# Minibinder design against a cyanobacterial DUF1795 protein

The starting design was a 78-residue helical minibinder against a DUF1795 domain-containing protein from Cyanobacteriota. All structures and outcomes here are model predictions, and experiments might show different binding effects.

Target: MNAPSNWNTYRNPRYSFEFPYPSNWQALPMPENLDGQVFRDPQNPTLEIRGWAKLLETAVSPTTGVNSSSLETQSPTSKGDEIALSQQQNFTTNQGFRGKMQVEIGTQISSMKLTLSQGQVVYNWQGQSQSENFADYYRFFYEIASQYRIPTPEDN

Starting design: MKMTLEELKGLDFESYSKEELIEFIKEQADLQEDMGKISRIIAKYLKAKADVEEDHESYVNAANFLIKHIEKVIKANQ

Here is the predicted structure of the unmutated complex.
């Protein structure tokens, strides 16, 4: 796989989180009006990265009753795709913020998801691809996740 | 010739060099294709994860986890 040579940075207007994406990827809206952005490779539509955030209190809304992981993720939870392996590890971004990185290997779609919390905001980033190619994209996803930024007091 | 599960579980990966661990994981990924597509996908993922860290411990962890996965698959088919 050829590494992209040109990169843009997405900055979320409300929550001010940032992450890089290849400049030629298509910007798509998040599903369910989540506050964030999806970017998809037009040459490989199964290859996506996305970032979103929400208030911790919103994640415990009466409609879910708890912080629902199925509502926080765009993971491969479709009825046709089973999770064969799930691994979680501690992860620290280049900015120095600690979070959790979860990899899910599905029968068709696999994903890497980064979750960070600061104050009342839960920040999420996810990369996904076809499972048969996920190993080829692992470093690409890992490096983008490492460059994920969240606001600091100086940024306000 | 494939190793039995008992032989695989007896390997001392701490004594392998990084290069030997890399070759072991690559060989197991090829053999796991015969057992099922998902096991090959998992083996390749474990190697890619270790490749990011590139240290001996990371490859030992990948090899150990792969053996645990192989054992799980074998037991699920019994």
């Amino acid at each position: 796989m050829n590494a992209p040579s040109n990169w843009n940075t997405y900055r979320n207007p409300r929550y001010s989180f940032e992450f890089p994406y290849p400049s030629n990827w298509q910007a798509l809206p998040m599903p369910e009006n989540l506050d964030g952005q999806v970017f998809r490779d037009p040459q490989n539509p199964t290859l996506e990265i996305r970032g979103w955030a929400k208030l911790l209190e919103t994640a415990v809304s009466p409609t879910t009753g708890v912080n629902s992981s199925s509502l926080e993720t765009q993971s491969p939870t479709s009825k046709g795709d089973e999770i064969a392996l799930s691994q979680q590890q501690n992860f620290t971004t280049n900015q120095g913020f600690r979070g959790k990185m979860q990899v899910e290997i599905g029968t068709q779609i696999s994903s890497m998801k980064l979750t960070l919390s600061q104050g009342q905001v839960v920040y999420n980033w996810q990369g996904q691809s076809q499972s048969e190619n996920f190993a080829d994209y692992y470093r690409f996803f890992y490096e983008i996740a490492s460059q994920y930024r969240i606001p600091t007091p100086e940024d306000n | 010739m494939k190793m039995t599960l008992e032989e695989l579980k007896g390997l001392d990966f701490e004594s392998y060099s990084k290069e030997e661990l890399i070759e072991f994981i690559k060989e197991q990924a090829d053999l796991q294709e015969d057992m099922g597509k998902i096991s090959r996908i998992i083996a390749k993922y474990l190697k890619a994860k270790a490749d990011v860290e590139e240290d001996h411990e990371s490859y030992v962890n990948a090899a150990n986890f792969l053996i645990k996965h192989i054992e799980k698959v074998i037991k699920a088919n019994q």

Residues numbered up to 78 here are the binder's, and higher ones are the target's. The binder's third helix lay across the target's strands and a neighboring helix, with Tyr45 among Leu85, Gln87, Val103, Ile105, Phe134 and Tyr138. Salt bridges joined Lys37 to Glu132 and Glu54 to Arg139.

## Mutant 1

K49N/F65L changed a helix 3 lysine lying against Tyr138 and a helix 4 phenylalanine against Leu85. It scored level with the start, which remained the running best. Asn49 hydrogen-bonded to Gln89 and Tyr138, perhaps offsetting the smaller Leu65's loss of Leu85.

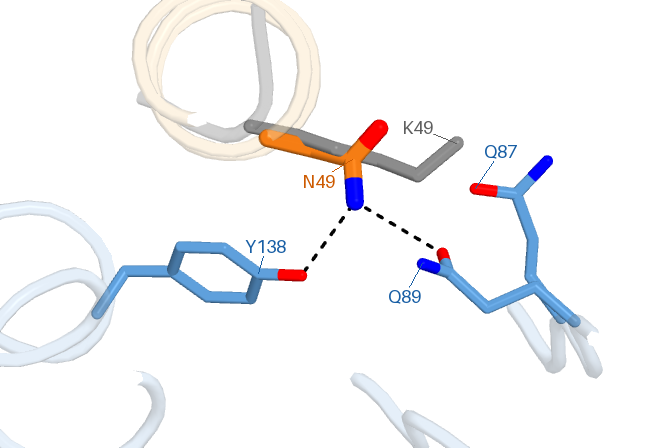
K49N near Gln87, Gln89 and Tyr138, with the old side chain gray, the new one orange and target residues blue. Only one of the repeated predictions is pictured each time, with dashes for its possible hydrogen bonds; the text counts only contacts that most of the models share.

## Mutant 2

I41K/L46Q/K49I altered helix 3, where Ile41 met Ser131 and Glu132, Leu46 grazed Gln87, and Lys49 met Tyr138. The mutant scored far below the running best. No reliable binding position emerged, leaving the cause unclear.

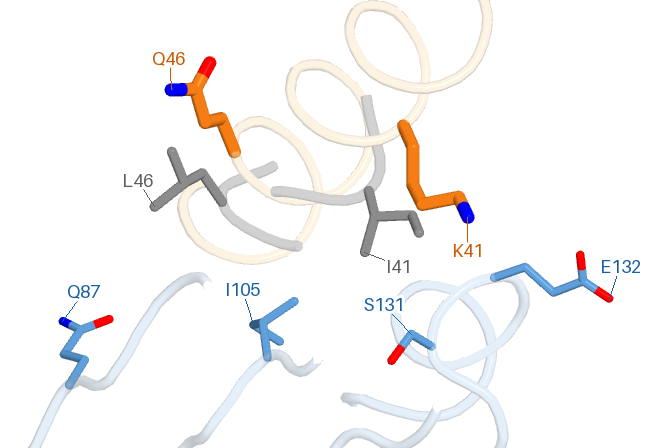
I41K and L46Q with Gln87, Ile105, Ser131 and Glu132.

## Mutant 3

In I38E/I42V/K44R/F65L, the old Ile38 touched Ala84, Ile42 and Phe65 touched Leu85, and Lys44 brushed Ala135. This scored above the start and became the running best. Glu38 and Val42 kept their predecessors' partners, while Arg44 gained a salt bridge to Asp136 and a hydrogen bond to the Glu132 backbone. Arginine plausibly suited this acidic patch, though its contribution was not isolated.

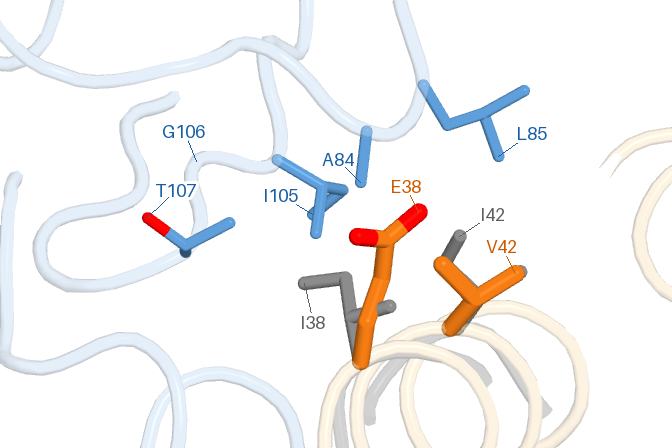
I42V and I38E beside Ala84, Leu85 and Ile105.

## Mutant 4

R40Y/Y45L/L46M replaced the central Tyr45, along with Leu46, now against Leu85, and Arg40, which had no lasting partner. It scored below the running best. Leu45 retained Val103, Ile105, Phe134 and Tyr138 but lost Leu85 and the Gln87 hydrogen bond, and Met46 only skimmed Leu85. Thinner packing on that strand may have contributed.

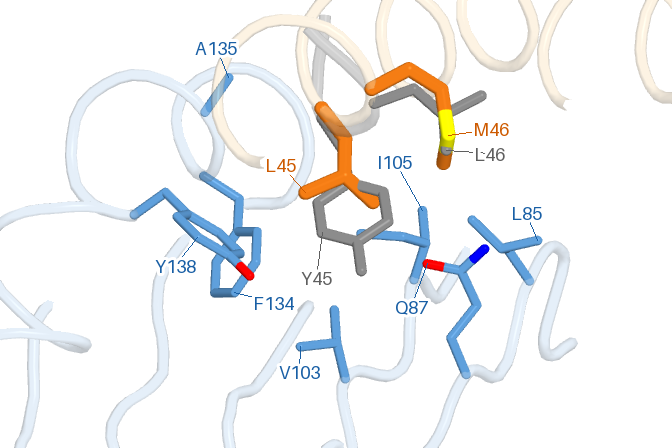
Y45L and L46M with Leu85, Gln87, Ile105, Phe134 and Tyr138.

## Mutant 5

E38D/I41T/Y45K/L65V changed Glu38 by Ala84, Ile41 by Ser131 and Glu132, the central Tyr45, and Leu65, which grazed Gln87. The result scored far below the running best. The complex could not be modelled with confidence, possibly because Lys45 brought charge into a largely hydrophobic patch.

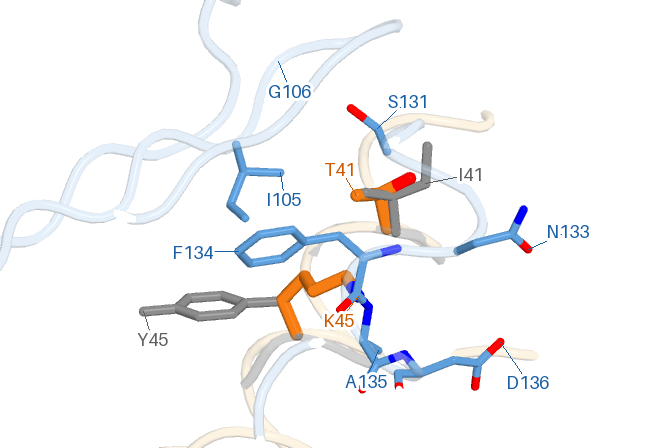
Y45K and I41T laid onto the earlier design's pose, near Ile105, Ser131 and Phe134.

## Mutant 6

R40Y/R44H/Y45H/A48L replaced the unpartnered Arg40, Arg44 by Asp136, Tyr45, and Ala48 against Ala135 and Tyr138. It scored far below the running best, with no dependable placement. Leucine may have been too bulky where alanine sat close to the target's helix, among other possible causes.

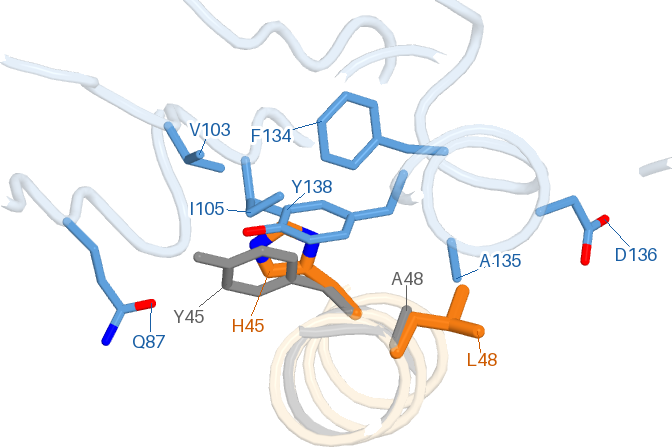
Y45H and A48L laid onto the earlier design's pose, near Phe134, Ala135 and Tyr138.

## Mutant 7

E38K/I41R/Y45K/K49Y changed the helix 3 residues facing Ala84, Ser131, the hydrophobic patch and Tyr138, respectively. This scored far below the running best. Its position on the target was uncertain, and charge at position 45 was again one possible reason.

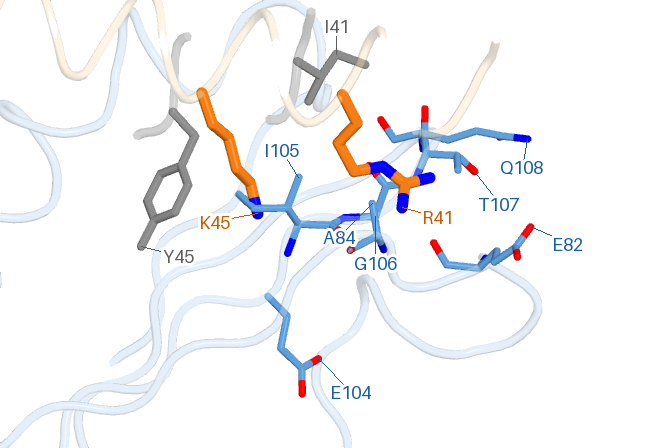
Y45K and I41R laid onto the earlier design's pose, near Ala84, Ile105 and Thr107.

## Mutant 8

E38I/I41S restored isoleucine beside Ala84 and shortened the residue against Ser131 and Glu132. The pair scored below the running best. Ile38 also reached Thr107, and Ser41 hydrogen-bonded to the Ser131 backbone but lost Glu132. With several contacts gained, the drop had no clear explanation.

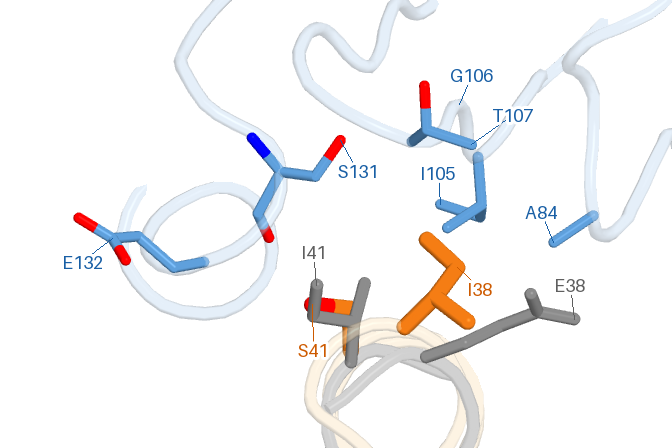
I41S and E38I with Ala84, Thr107, Ser131 and Glu132.

## Mutant 9

K37E/R40V replaced Lys37, by now only brushing Glu132, and the unpartnered Arg40. It scored about even with the running best, which stayed. Neither new residue held a target contact, so little seemed to depend on these positions in this design.

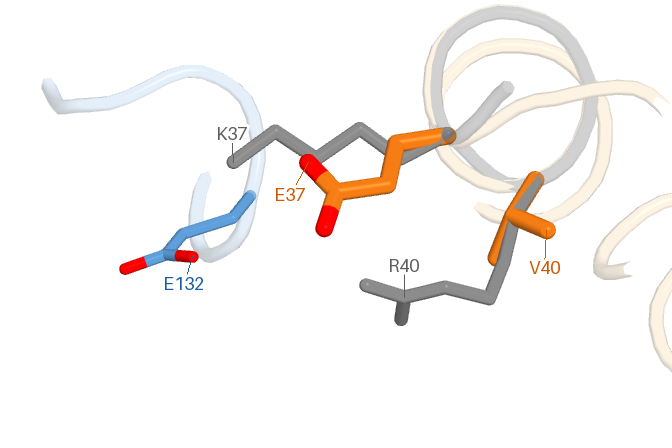
K37E and R40V near Glu132.

## Mutant 10

I41D/Y45T/L65H changed Ile41 by Ser131 and Glu132, the central Tyr45, and Leu65 near Gln87. The mutant scored on a par with the running best and was not kept. Asp41 retained Ser131, and Thr45 still met Ile105, Phe134 and Tyr138. A new Glu54 salt bridge to Arg139 may have compensated for lost packing, and tyrosine was evidently not indispensable.

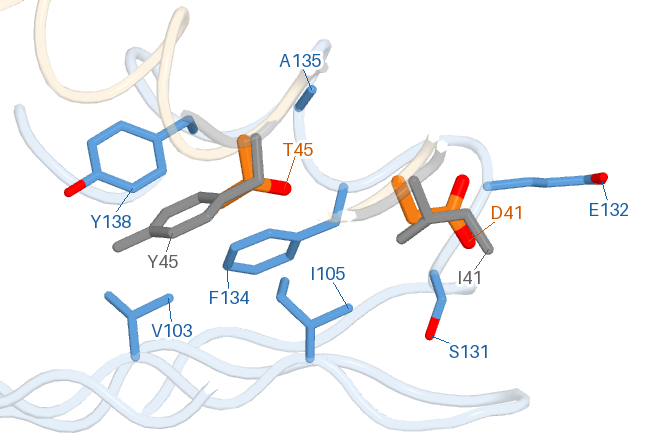
Y45T and I41D with Ile105, Ser131, Phe134 and Tyr138.

## Mutant 11

E53L/A62S changed a loop glutamate that skimmed Tyr142 and a helix 4 alanine with no stable partner. It scored above the running best and replaced it. Leu53 remained marginal, but Ser62 and Asn61 hydrogen-bonded to Gln87, and Lys49 to Gln89. Pairing with these glutamine amides probably outweighed the contacts Arg44 lost.

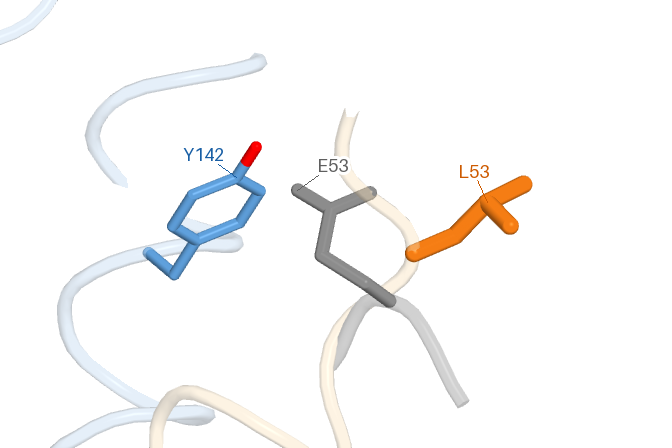
E53L beside Tyr142.

## Mutant 12

E38R/K49L/S58A replaced Glu38 by Ala84, Lys49, which hydrogen-bonded to Gln89 and Tyr138, and Ser58, which grazed both glutamines. This scored far below the running best. No trustworthy arrangement was found, perhaps partly because leucine could not make lysine's hydrogen bonds.

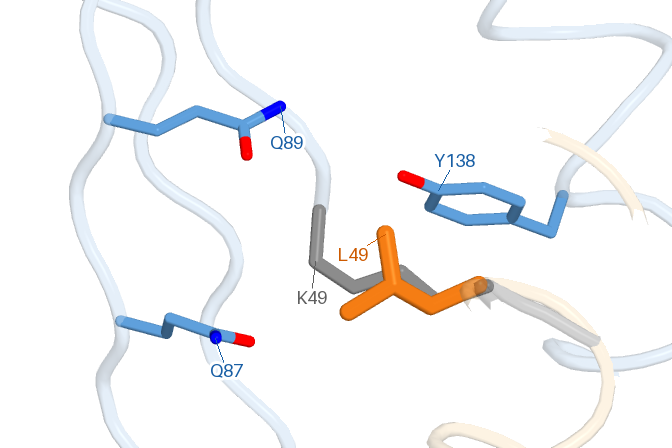
K49L with Gln87, Gln89 and Tyr138.

## Mutant 13

D51E/S58N/K68E changed Asp51, lightly touching Arg139, Ser58 near Gln87 and Gln89, and the unpartnered Lys68. Scoring above the running best, it was carried forward. Glu51 made a backbone hydrogen bond with Arg139, Asn58 rested against Gln89, and Glu68 stayed free. The longer Asn58 may have helped by reaching the strand.

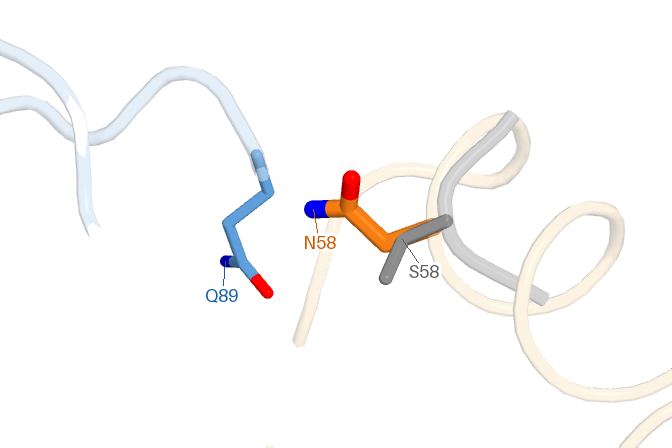
S58N beside Gln89.

## Mutant 14

K37R/R44L/E51N replaced Lys37, again salt-bridged to Glu132, Arg44, now just brushing Ala135, and Glu51 by Arg139. It scored far below the running best. Arg37 kept the bridge and reached the Thr107 backbone, while Leu44 and Asn51 matched the old contacts. Hydrogen bonds lost elsewhere, to Gln87, Gln89 and Tyr138, may explain the fall better.

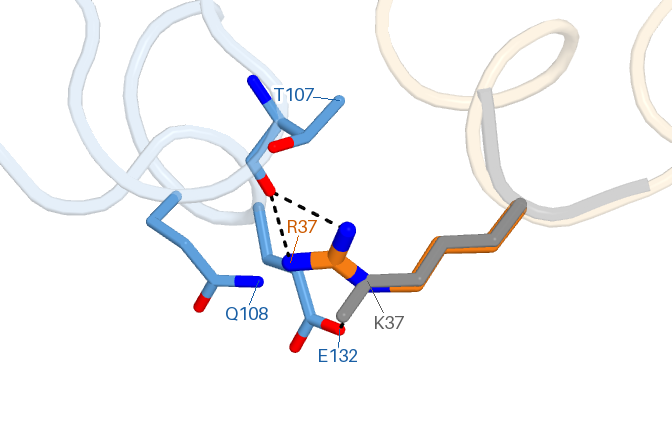
K37R with Thr107, Gln108 and Glu132.

## Mutant 15

A43M/K49N/E51D/S62A changed the unpartnered Ala43, Lys49 by Gln89 and Tyr138, Glu51 by Arg139, and Ser62 by Gln87. The combination scored below the running best. Asn49 kept only Tyr138, Asp51 and Ala62 made no hydrogen bonds to the target, and the Lys37 salt bridge disappeared. These polar losses probably outweighed a regained bridge from Arg44 to Asp136.

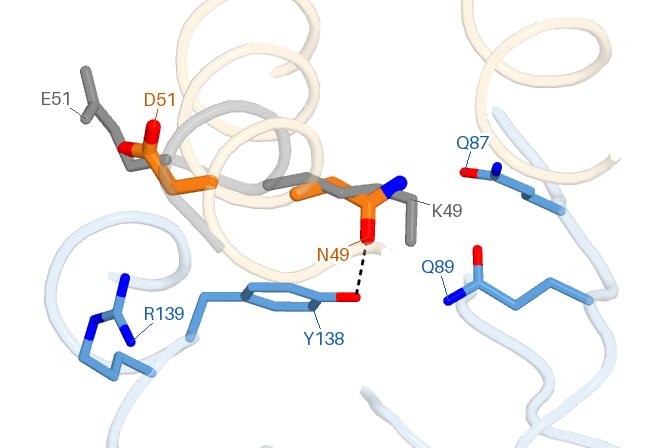
K49N and E51D with Gln87, Gln89, Tyr138 and Arg139.

## Mutant 16

E38A/V52A trimmed Glu38, against Ala84, and the loop's Val52, against Tyr138 and Tyr142. It scored far below the running best. Ala38 only grazed Ala84 and Thr107, and Ala52 lost Tyr142. Reduced packing at both ends of helix 3 may have unsettled the interface, as polar links to Glu132, Tyr138 and Gln89 also vanished.

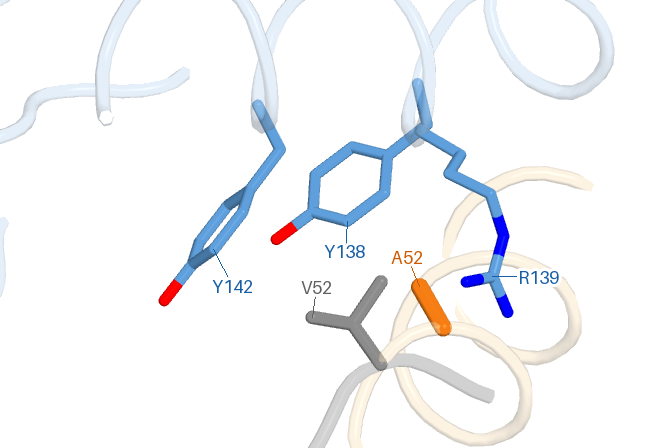
V52A with Tyr138, Arg139 and Tyr142.

## Mutant 17

L46A/N58D changed Leu46, which skimmed Leu85 and Gln87, and Asn58, against Gln89. The pair scored far below the running best. Ala46 lost touch with the target, Asp58 only brushed Gln89, and hydrogen bonds from Lys49 to Tyr138 and Glu54 to Gln89 disappeared. Added charge at 58 may have disturbed this network, or Leu46 may have supported the binder's fold.

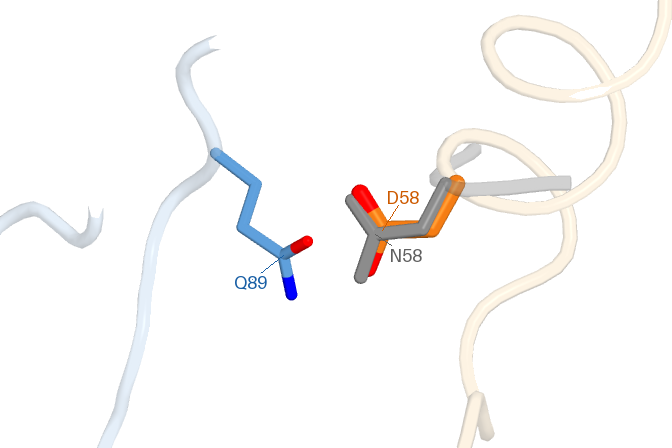
N58D beside Gln89.

## The final design

Mutant 13 was the overall best, scoring far above the start with a confidently predicted interface. It carried I38E/I42V/K44R/D51E/E53L/S58N/A62S/F65L/K68E.

Final design: MKMTLEELKGLDFESYSKEELIEFIKEQADLQEDMGKESRIVARYLKAKAEVLEDHENYVNSANLLIEHIEKVIKANQ

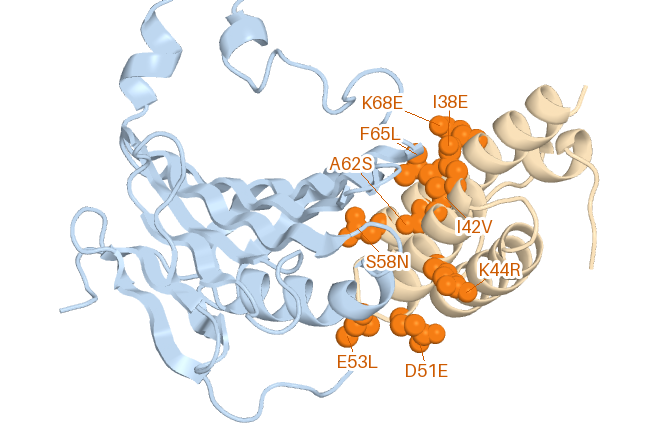
The final complex, with the target pale blue, the binder pale orange and side chains differing from the start as orange spheres.

## What the target wants

The predictions favor an uncharged residue at binder position 45, over the target's Val103, Ile105, Phe134 and Tyr138. Tyrosine also reached Leu85 and Gln87, though threonine was tolerated in one combination. Around it, they favor compact hydrophobics: Ile41 by Ser131, Val42 on Leu85, a small Ala48 against Ala135, and Val52 against Tyr138 and Tyr142.

The target's Gln87 and Gln89 appear to want polar partners, supplied by the binder's Lys49, Glu54, Asn58, Asn61 and Ser62. Lys37 by Glu132 and Glu51 by Arg139 held the edges, although Lys37 was replaceable in an earlier design.

The predictions disfavor combinations with positive charge at 41 or 45, bulk at 48, loss of a hydrogen-bond-donating amine or amide at 49, aspartate at 58, or alanine at 38, 46 or 52. Every mutant carried several changes, so these individual preferences remain inferences.